# Side chains at the interface of a minibinder and a DNA lyase

The target is a DNA-(apurinic or apyrimidinic site) lyase from Actinomycetes, a type of repair enzyme that cuts DNA where a base is missing. The sequence used here may be one domain of it.

Target sequence: MVAASGPDPLRPDADPDRGYARVRRSGKSIAALLMDQKVAAGVGNIFRAEVLFRHRIDPATPGREIDHRTWRVLWDDLVDLMAYAKVHGRIDTVRDEHSPEAQGRPARVDRHGGEVYVYRRADLPCHVCGTPVRSSTLEGRNLYWCPKCQRRKSAPVPDRRNRLDVHGVEPLLSRPVRP

The site centers on a helical stretch that mixes acidic, aromatic and aliphatic side chains. Nearby loops and a largely hydrophobic segment toward the C-terminus complete it. The binder is a helical miniprotein of 94 residues.

Starting binder: MKEEVKKEAEKLAKKYGVEISDRVIDIALALNERLKNVPARLQFKYVVIDARMKNDSPQALVIAHIAVMKERGQDISEFLKLAEKYLELAKAAQ

This is the structural model for those sequences.
């Protein structure tokens, strides 16, 4: 009963592998699974669409075809996106090289949103390749993706030599507060 | 404030071979305002994440955050411990 919800990317004690246990045996698409609260708690429709785009993952990919490495890449990015949104009070997902400034395009002026790649951008040009963003309905929620960019079943492997982040100091970040 | 922060950040940055830009200083000033009431260990996590999300140097933003904390009279002891470990690991990884 207490384990009805899946791991929450905003919690430091979340275990992403408990979500993956459900993903790796499922025939449902990764897009459907990311909205399943038993897989990942608190992941909303914007974060689903954007994390799949950022890693070029085909949203129709069945969960059982997502390997563990790809799951952890998606999970770590969800941690970053959701933490950033919590700090700034808006969801920003667009990398700097695709920003309005970098591309000479108008900034998205939305008092409740930030810059995004695909979410609610159906028929607009993809910021990366120019292909019109597509949309459909999946289980009562709108799904957005770039059909040209999102053809992969797995994310590229990060370069471990350049991976210096909070993970190297994570035990210090998670230590209990002492008096 | 910004000029003093930049001077302090540049002093620390020389130790680690890190470049400090006006952009990073501006980000640090604004980010520190959002994080000033967050425990220092979580501030470090959010600073690194913020730099990664903006494709800025996490090392530069960590250094700038220290400089802002100093200029604003914030307790830097816990943040500095984490920051020094991180910066030394980053330098060794070069």
């Amino acid at each position: 009963m207490v384990a009805a919800s899946g791991p929450d990317p905003l919690r430091p004690d979340a275990d992403p592998d408990r979500g993956y246990a459900r993903v790796r045996r499922s025939g449902k698409s990764i897009a459907a699974l990311l909205m399943d609260q038993k897989v990942a708690a608190g992941v909303g429709n914007i974060f689903r669409a954007e994390v799949l785009f950022r890693h070029r993952i085909d949203p129709a990919t069945p969960g059982r075809e997502i390997d563990h490495r790809t799951w952890r890449v998606l999970w770590d990015d969800l941690v970053d996106l959701m933490a950033y949104a919590k700090v700034h009070g808006r969801i920003d997902t667009v990398r700097d090289e695709h920003s309005p400034e970098a591309q000479g395009r108008p900034a998205r002026v939305d008092r409740h949103g930030g810059e995004v790649y695909v979410y609610r951008r159906a028929d607009l040009p993809c910021h990366v390749c120019g292909t019109p963003v597509r949309s459909s309905t999946l289980e009562g929620r709108n799904l957005y993706w770039c059909p040209k960019c999102q053809r992969r079943k797995s994310a590229p492997v990060p370069d471990r030599r350049n991976r210096l982040d909070v993970h190297g100091v994570e035990p210090l970040l998670s230590r209990p507060v002492r008096p | 404030m910004k000029e003093e922060v930049k001077k302090e950040a540049e002093k620390l940055a020389k130790k680690y071979g890190v470049e400090i830009s006006d952009r990073v200083i501006d980000i640090a000033l604004a980010l520190n305002e959002r994080l000033k009431n967050v425990p220092a260990r979580l501030q470090f996590k959010y600073v690194v994440i913020d730099a990664r999300m903006k494709n800025d140097s996490p090392q530069a933003l960590v250094i700038a955050h220290i400089a802002v904390m100093k200029e604003r009279g914030q307790d830097i002891s816990e943040f500095l411990k984490l920051a020094e470990k991180y910066l030394e690991l980053a330098k060794a990884a070069q």

Every structure and binding effect described here is a computational prediction rather than a measurement.

At the start, binder helix 3 lies against target D80, L81, A83, Y84, V87 and H88, and also reaches the C-terminal segment. Helix 2 meets target V87, H88 and D96, while helix 5 rests on target L164, L172 and L173. Each round mutates the parent, meaning the best design so far, and is judged against it. Mutations always refer to the binder.

## Helices 3 and 5 along the target's helical surfaces

Round 1 makes K45R, which is predicted to stabilize the complex greatly. On binder helix 3, the lysine lies against target V166, whereas the arginine settles on target P12, in a loop near the N-terminus. The charge is unchanged, so the gain may come from arginine's longer reach and flat guanidinium group, which can rest against a proline ring. This variant becomes the parent.

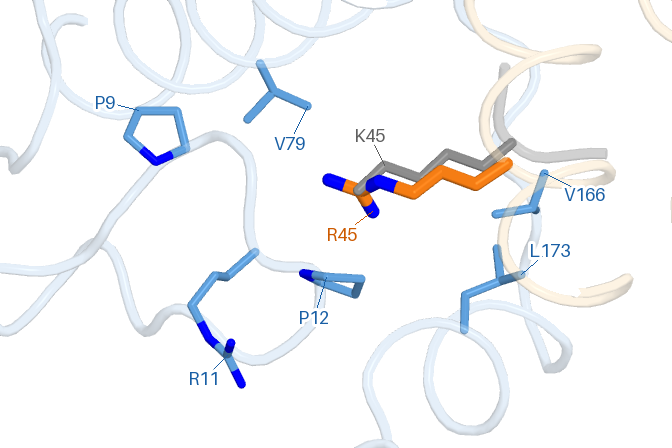
K45R is shown near target P9, P12 and V166, with the old side chain in gray, the new one in orange and target residues in blue. The close-ups each come from a single predicted structure, whose polar contacts are dashed; a bond that most other predictions lack is treated as absent in the text.

In round 2, L89V is predicted to be tolerated, with essentially no change. The leucine on binder helix 5 only grazes target G168 and V169, and the shorter valine keeps no lasting contact. There is probably little to lose at so peripheral a position. The parent keeps its leucine.

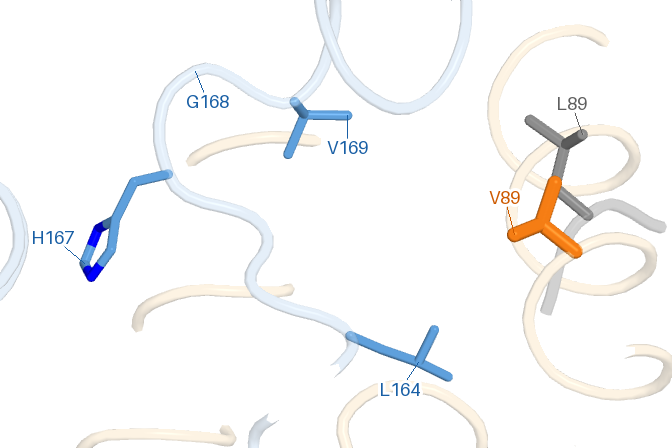
L89V is shown beside target L164, G168 and V169.

Round 3 introduces I49K, computed to be highly unfavorable. The isoleucine on binder helix 3 sits against target D80 and A83; with lysine, the binder cannot be placed reliably. A positive charge near an aspartate may look attractive, but the position seems to depend on compact nonpolar packing, which a long, charged side chain supplies poorly. The mutation is dropped.

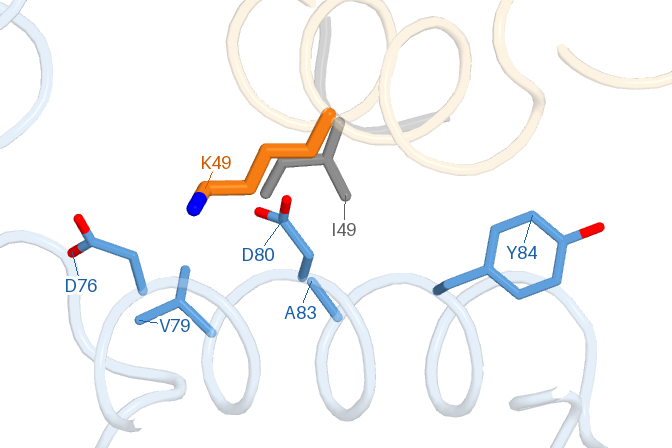
I49K is laid onto the parent's pose, near target D80, A83 and Y84.

R52H+Y86R, in round 4, is predicted to be severely damaging. In the parent, R52 on helix 3 forms a salt bridge with target D80, and Y86 on helix 5 brushes target L164 and V169. The variant has no dependable binding geometry. Histidine, shorter and mostly neutral, would likely lose the bridge, while the new arginine brings charge to a hydrophobic patch. Either could be responsible, and neither is kept.

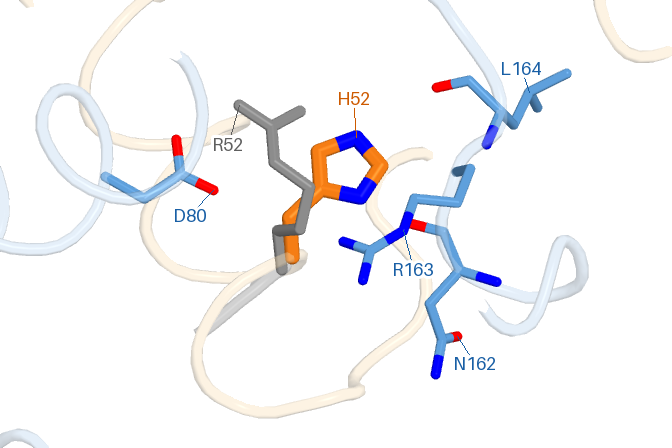
R52H is overlaid on the parent's pose beside target D80, R163 and L164.

Round 5 combines Y46L+V48A and is predicted to destabilize the complex sharply. On binder helix 3, Y46 covers target A83 and V87, while V48 makes only glancing contact with target V166. With both side chains reduced, no convincing arrangement emerges. Losing a broad ring over small nonpolar residues is a plausible cause, though the pair does not isolate it. The parent stands.

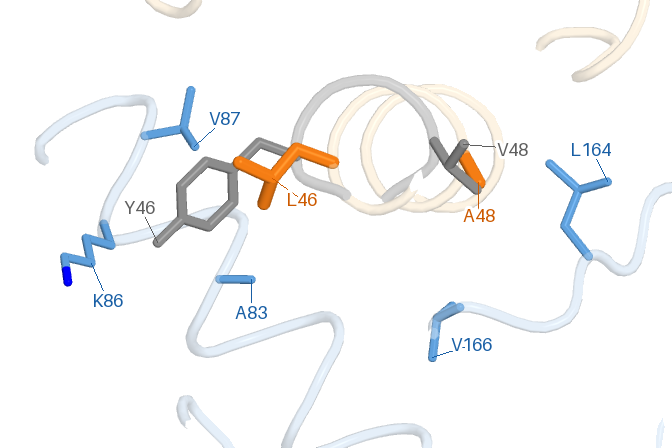
Y46L+V48A is shown with target A83, V87 and V166.

Round 6 tries Y86F, and the result is computed to be strongly unfavorable. Binder Y86 only skims target L164 and V169, yet removing its hydroxyl leaves the binder's placement uncertain. These contacts do not explain so large an effect, and the tyrosine stays.

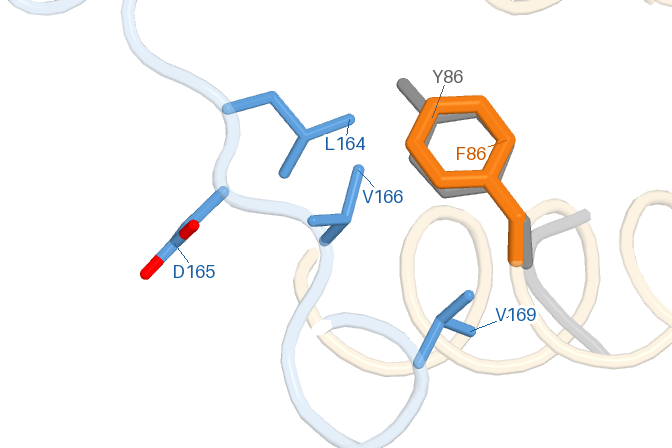
Y86F is superimposed on the parent's pose near target L164, D165 and V169.

## The flanks at helices 2 and 5

In round 7, R34K+L89A is predicted to be advantageous. On binder helix 2, R34 lies against target V87 and H88 and donates a hydrogen bond to the V87 backbone; the lysine retains only the packing on H88. On helix 5, alanine gives up the leucine's faint touch on target G168 and V169.

These local losses do not account for the improvement, but the binder also shifts, so smaller side chains may let it seat better overall. Neither mutation can be credited alone, and both pass into the new parent.

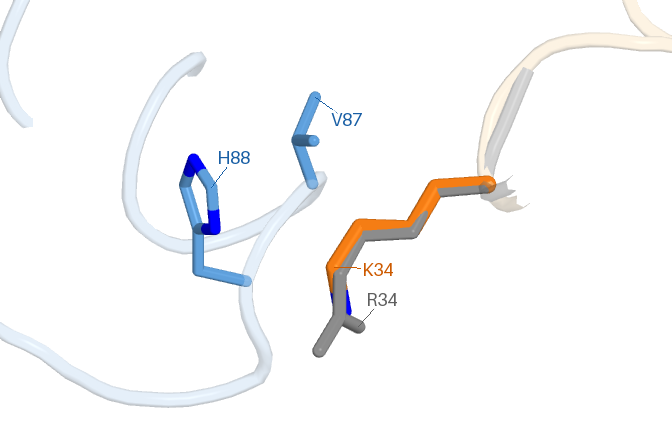
R34K is shown at target V87 and H88, with the old binder laid onto the new pose.

## Helix 3 opposite target D80 and Y84

Round 8 brings F44L+I49F, predicted to be very damaging. Binder F44 has no persistent target contact in this parent, while I49 still rests on target D80 and A83. The variant finds no well-defined position. A phenyl ring may be too bulky for the space the isoleucine fills, although the accompanying mutation prevents a firm assignment. The pair is discarded.

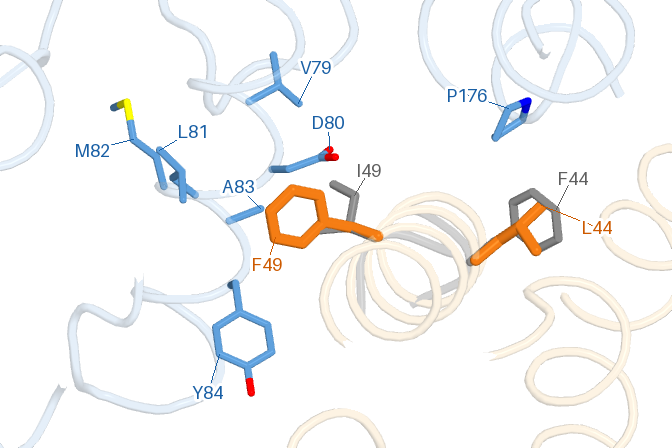
F44L+I49F is laid onto the parent's pose, with target D80, A83, Y84 and P176.

M53R, in round 9, is predicted to destabilize the complex severely. The binder's methionine nestles against target D80, L81 and Y84, and no trustworthy docking remains with arginine. A flexible, nonpolar side chain can mold itself to leucine and tyrosine surfaces. Burying a charge there probably costs more than the nearby aspartate repays, and methionine is retained.

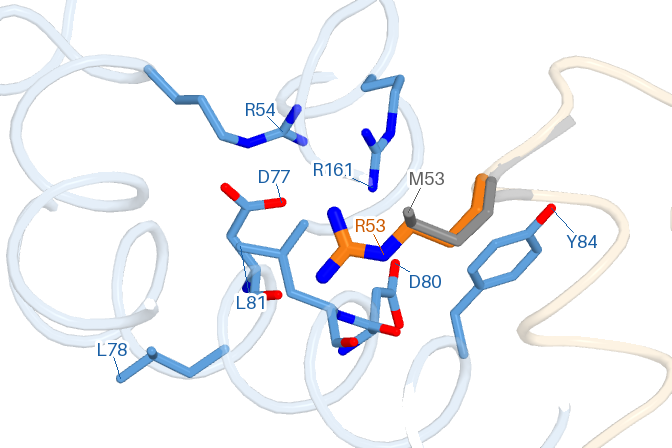
M53R is overlaid on the parent's pose among target D80, L81, Y84 and R161.

Round 10 tests D26E+M53R, also computed to be highly unfavorable. D26, on binder helix 2, has no regular partner on the target, and the methionine facing target D80, L81 and Y84 is again replaced. The binding geometry is unresolved. M53R alone suffices for such a loss, so all this shows about D26E is that it provides no rescue. Neither is carried forward.

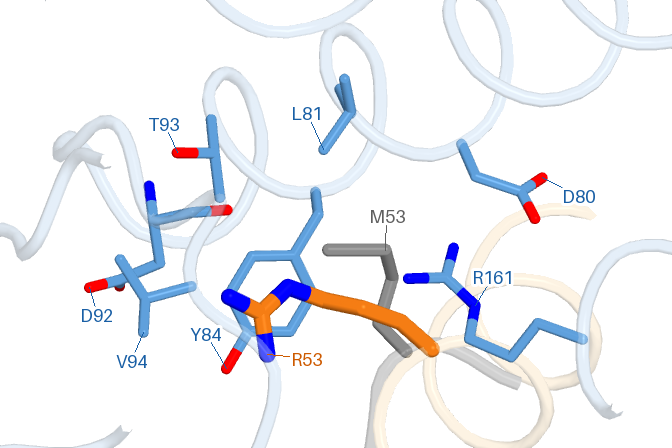
M53R from the double mutant is placed on the parent's pose near target L81, Y84 and D92.

In round 11, R52L+Y86F is predicted to be heavily damaging. In the current parent, R52 forms salt bridges with target D80 and D165, and Y86 leans on target L172. The variant cannot be positioned with confidence. Leucine has no charge to pair with aspartates, but Y86F alone is very costly in round 6, so the share due to R52L is unknown. The parent is unchanged.

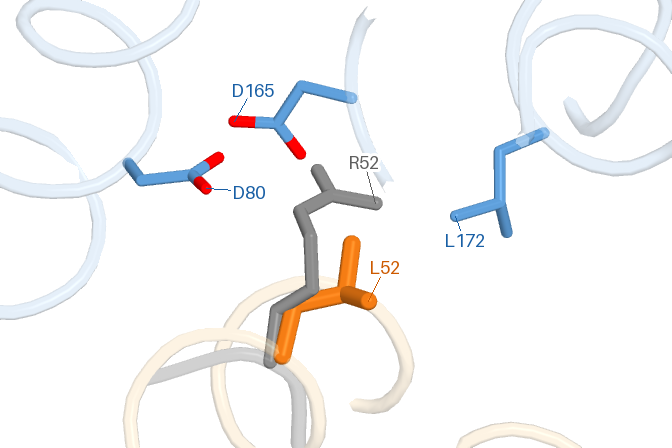
R52L is superimposed on the parent's pose beside target D80, D165 and L172.

Round 12 makes K54L, which is computed to be very unfavorable. The binder's lysine lies along target Y84, whereas the leucine variant yields no reliable complex. Lysine can lay its methylene groups across an aromatic ring while keeping its charged tip in water. The shorter, branched leucine may fail to reproduce that fit despite being more hydrophobic. Lysine remains.

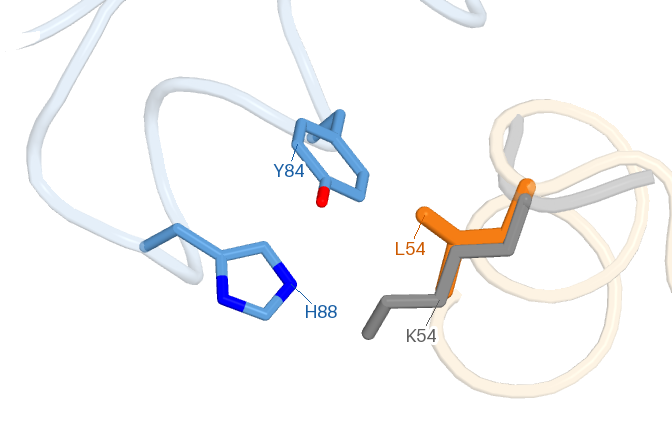
K54L is laid onto the parent's pose next to target Y84 and H88.

## Helix 5 and the loop after helix 3

Y86W, in round 13, is predicted to destabilize the complex. The binder's tyrosine contacts target L172; tryptophan meets target L164 instead, and the binder moves. The loss is milder than with phenylalanine, although the parents differ. A polar group on the ring may help while extra bulk disturbs the fit, but no hydrogen bond to the target is seen to support this. Tyrosine is kept.

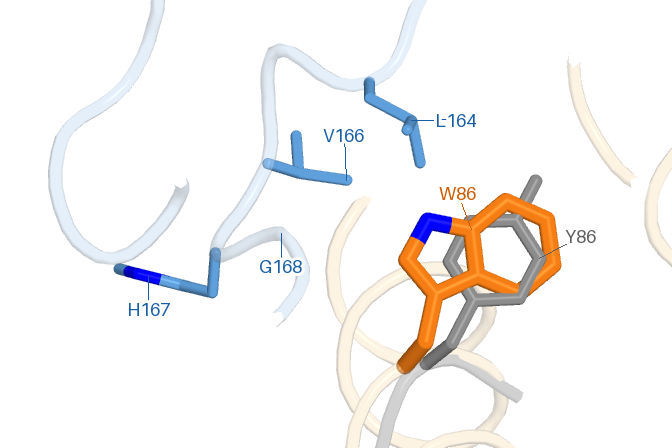
Y86W is shown near target L164, V166 and H167, with the old binder laid onto the new pose.

Round 14 introduces N55K+D56I, computed to be unfavorable. In this binder loop, N55 lightly touches target D96, and lysine extends that touch to target E97 without forming a salt bridge. Neither side chain at binder position 56 holds a target contact. The pose changes, and binder K34 gains packing on target V87. The contacts offer no clear reason for the loss; perhaps asparagine and aspartate, both common in turns, suit the loop better. The variant is set aside.

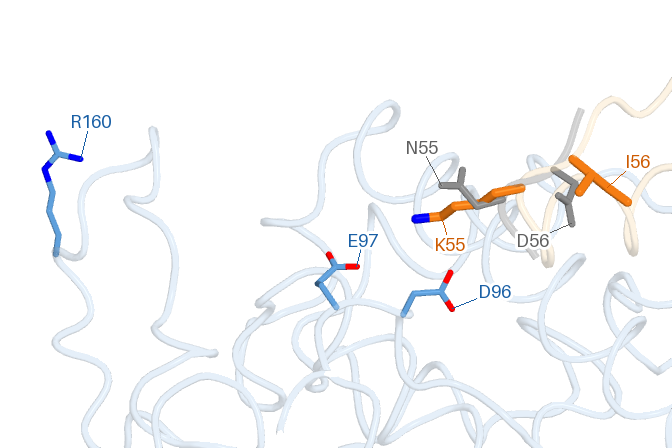
N55K+D56I is shown with target D96, E97 and R160.

## The two ends of helix 3

Round 15 pairs R52N+M53F and is predicted to be severely damaging. It replaces both the binder arginine that bridges to target D80 and D165 and the methionine that fits against target D80, L81 and Y84. No credible placement results. Asparagine is short and neutral, and phenylalanine is nonpolar but rigid, so lost charge pairing, poor shape or both could be at work. Neither mutation is adopted.

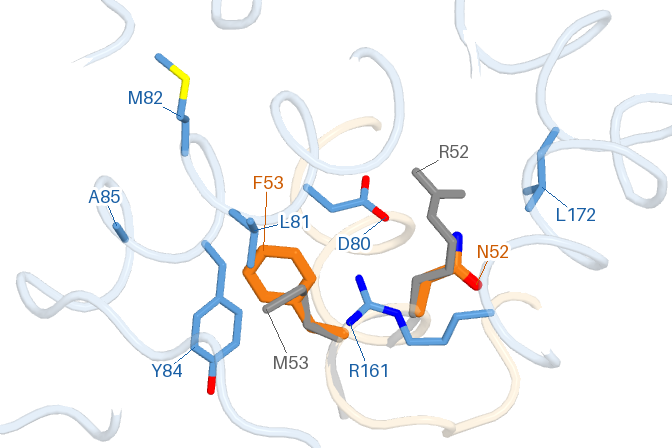
R52N+M53F is overlaid on the parent's pose near target D80, L81 and Y84.

In round 16, R41A+F44L is predicted to stabilize the complex. Neither original binder residue holds a lasting target contact in the parent, while both replacements lightly touch target L173. The binder shifts and gains packing elsewhere: K34 on target V87, R52 on target V166 and K85 on target L172.

Trimming bulk at this end of the helix may let other parts settle closer, though the two mutations are not separated. The presence of F44L here also points to I49F as the likelier problem in round 8. Both R41A and F44L are kept.

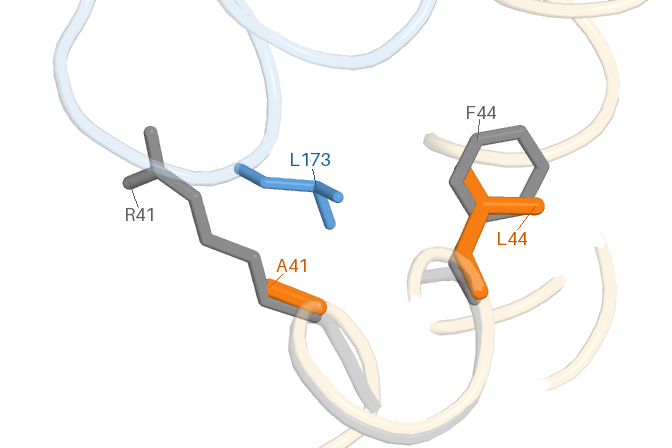
R41A+F44L is shown beside target L173, with the old binder laid onto the new pose.

## The whole interface

The best design of the series is the round 16 variant, carrying R34K+R41A+F44L+K45R+L89A. Its modelled interface is confident, and it is predicted to be far more favorable than the start.

Final binder: MKEEVKKEAEKLAKKYGVEISDRVIDIALALNEKLKNVPAALQLRYVVIDARMKNDSPQALVIAHIAVMKERGQDISEFLKLAEKYLEAAKAAQ

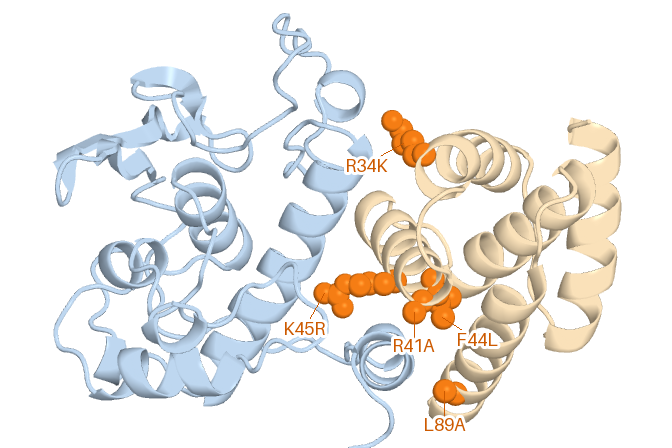
The whole final complex is shown with the target in pale blue, the binder in pale orange and side chains that differ from the start as orange spheres.

The predictions favor an interface carried by binder helix 3. It presents a compact, branched hydrophobe, I49, to target D80 and A83, and a flexible nonpolar chain, M53, to target D80, L81 and Y84. Lysine is preferred over leucine at binder position 54, against target Y84. Arginine is strongly preferred over lysine at position 45, where in the final model it rests on target P12 and hydrogen-bonds to the backbone of target P9.

The favored designs also keep an aromatic Y46 over target A83 and V87, and a positive R52 paired with target D80, though both are mutated only alongside other positions. Binder D50 lies on target Y84 and hydrogen-bonds to target H88, while binder L35 and L42 cover target V87 and P12, respectively. These roles rest on the model alone, since no round varies them.

On the flanks, the predictions favor tyrosine over phenylalanine or tryptophan at binder position 86, which ends up against target V169. They also favor smaller side chains at positions 34 and 89 together, and at 41 and 44 together. They argue against positive charge at 49 or 53 despite the nearby target aspartate and, less certainly, against aromatic rings there. The loop is better left with N55 and D56 than with lysine and isoleucine. Overall, the modelled complex benefits from less bulk at some of its edges, provided that the close fit of helix 3 against target D80 through H88 is preserved.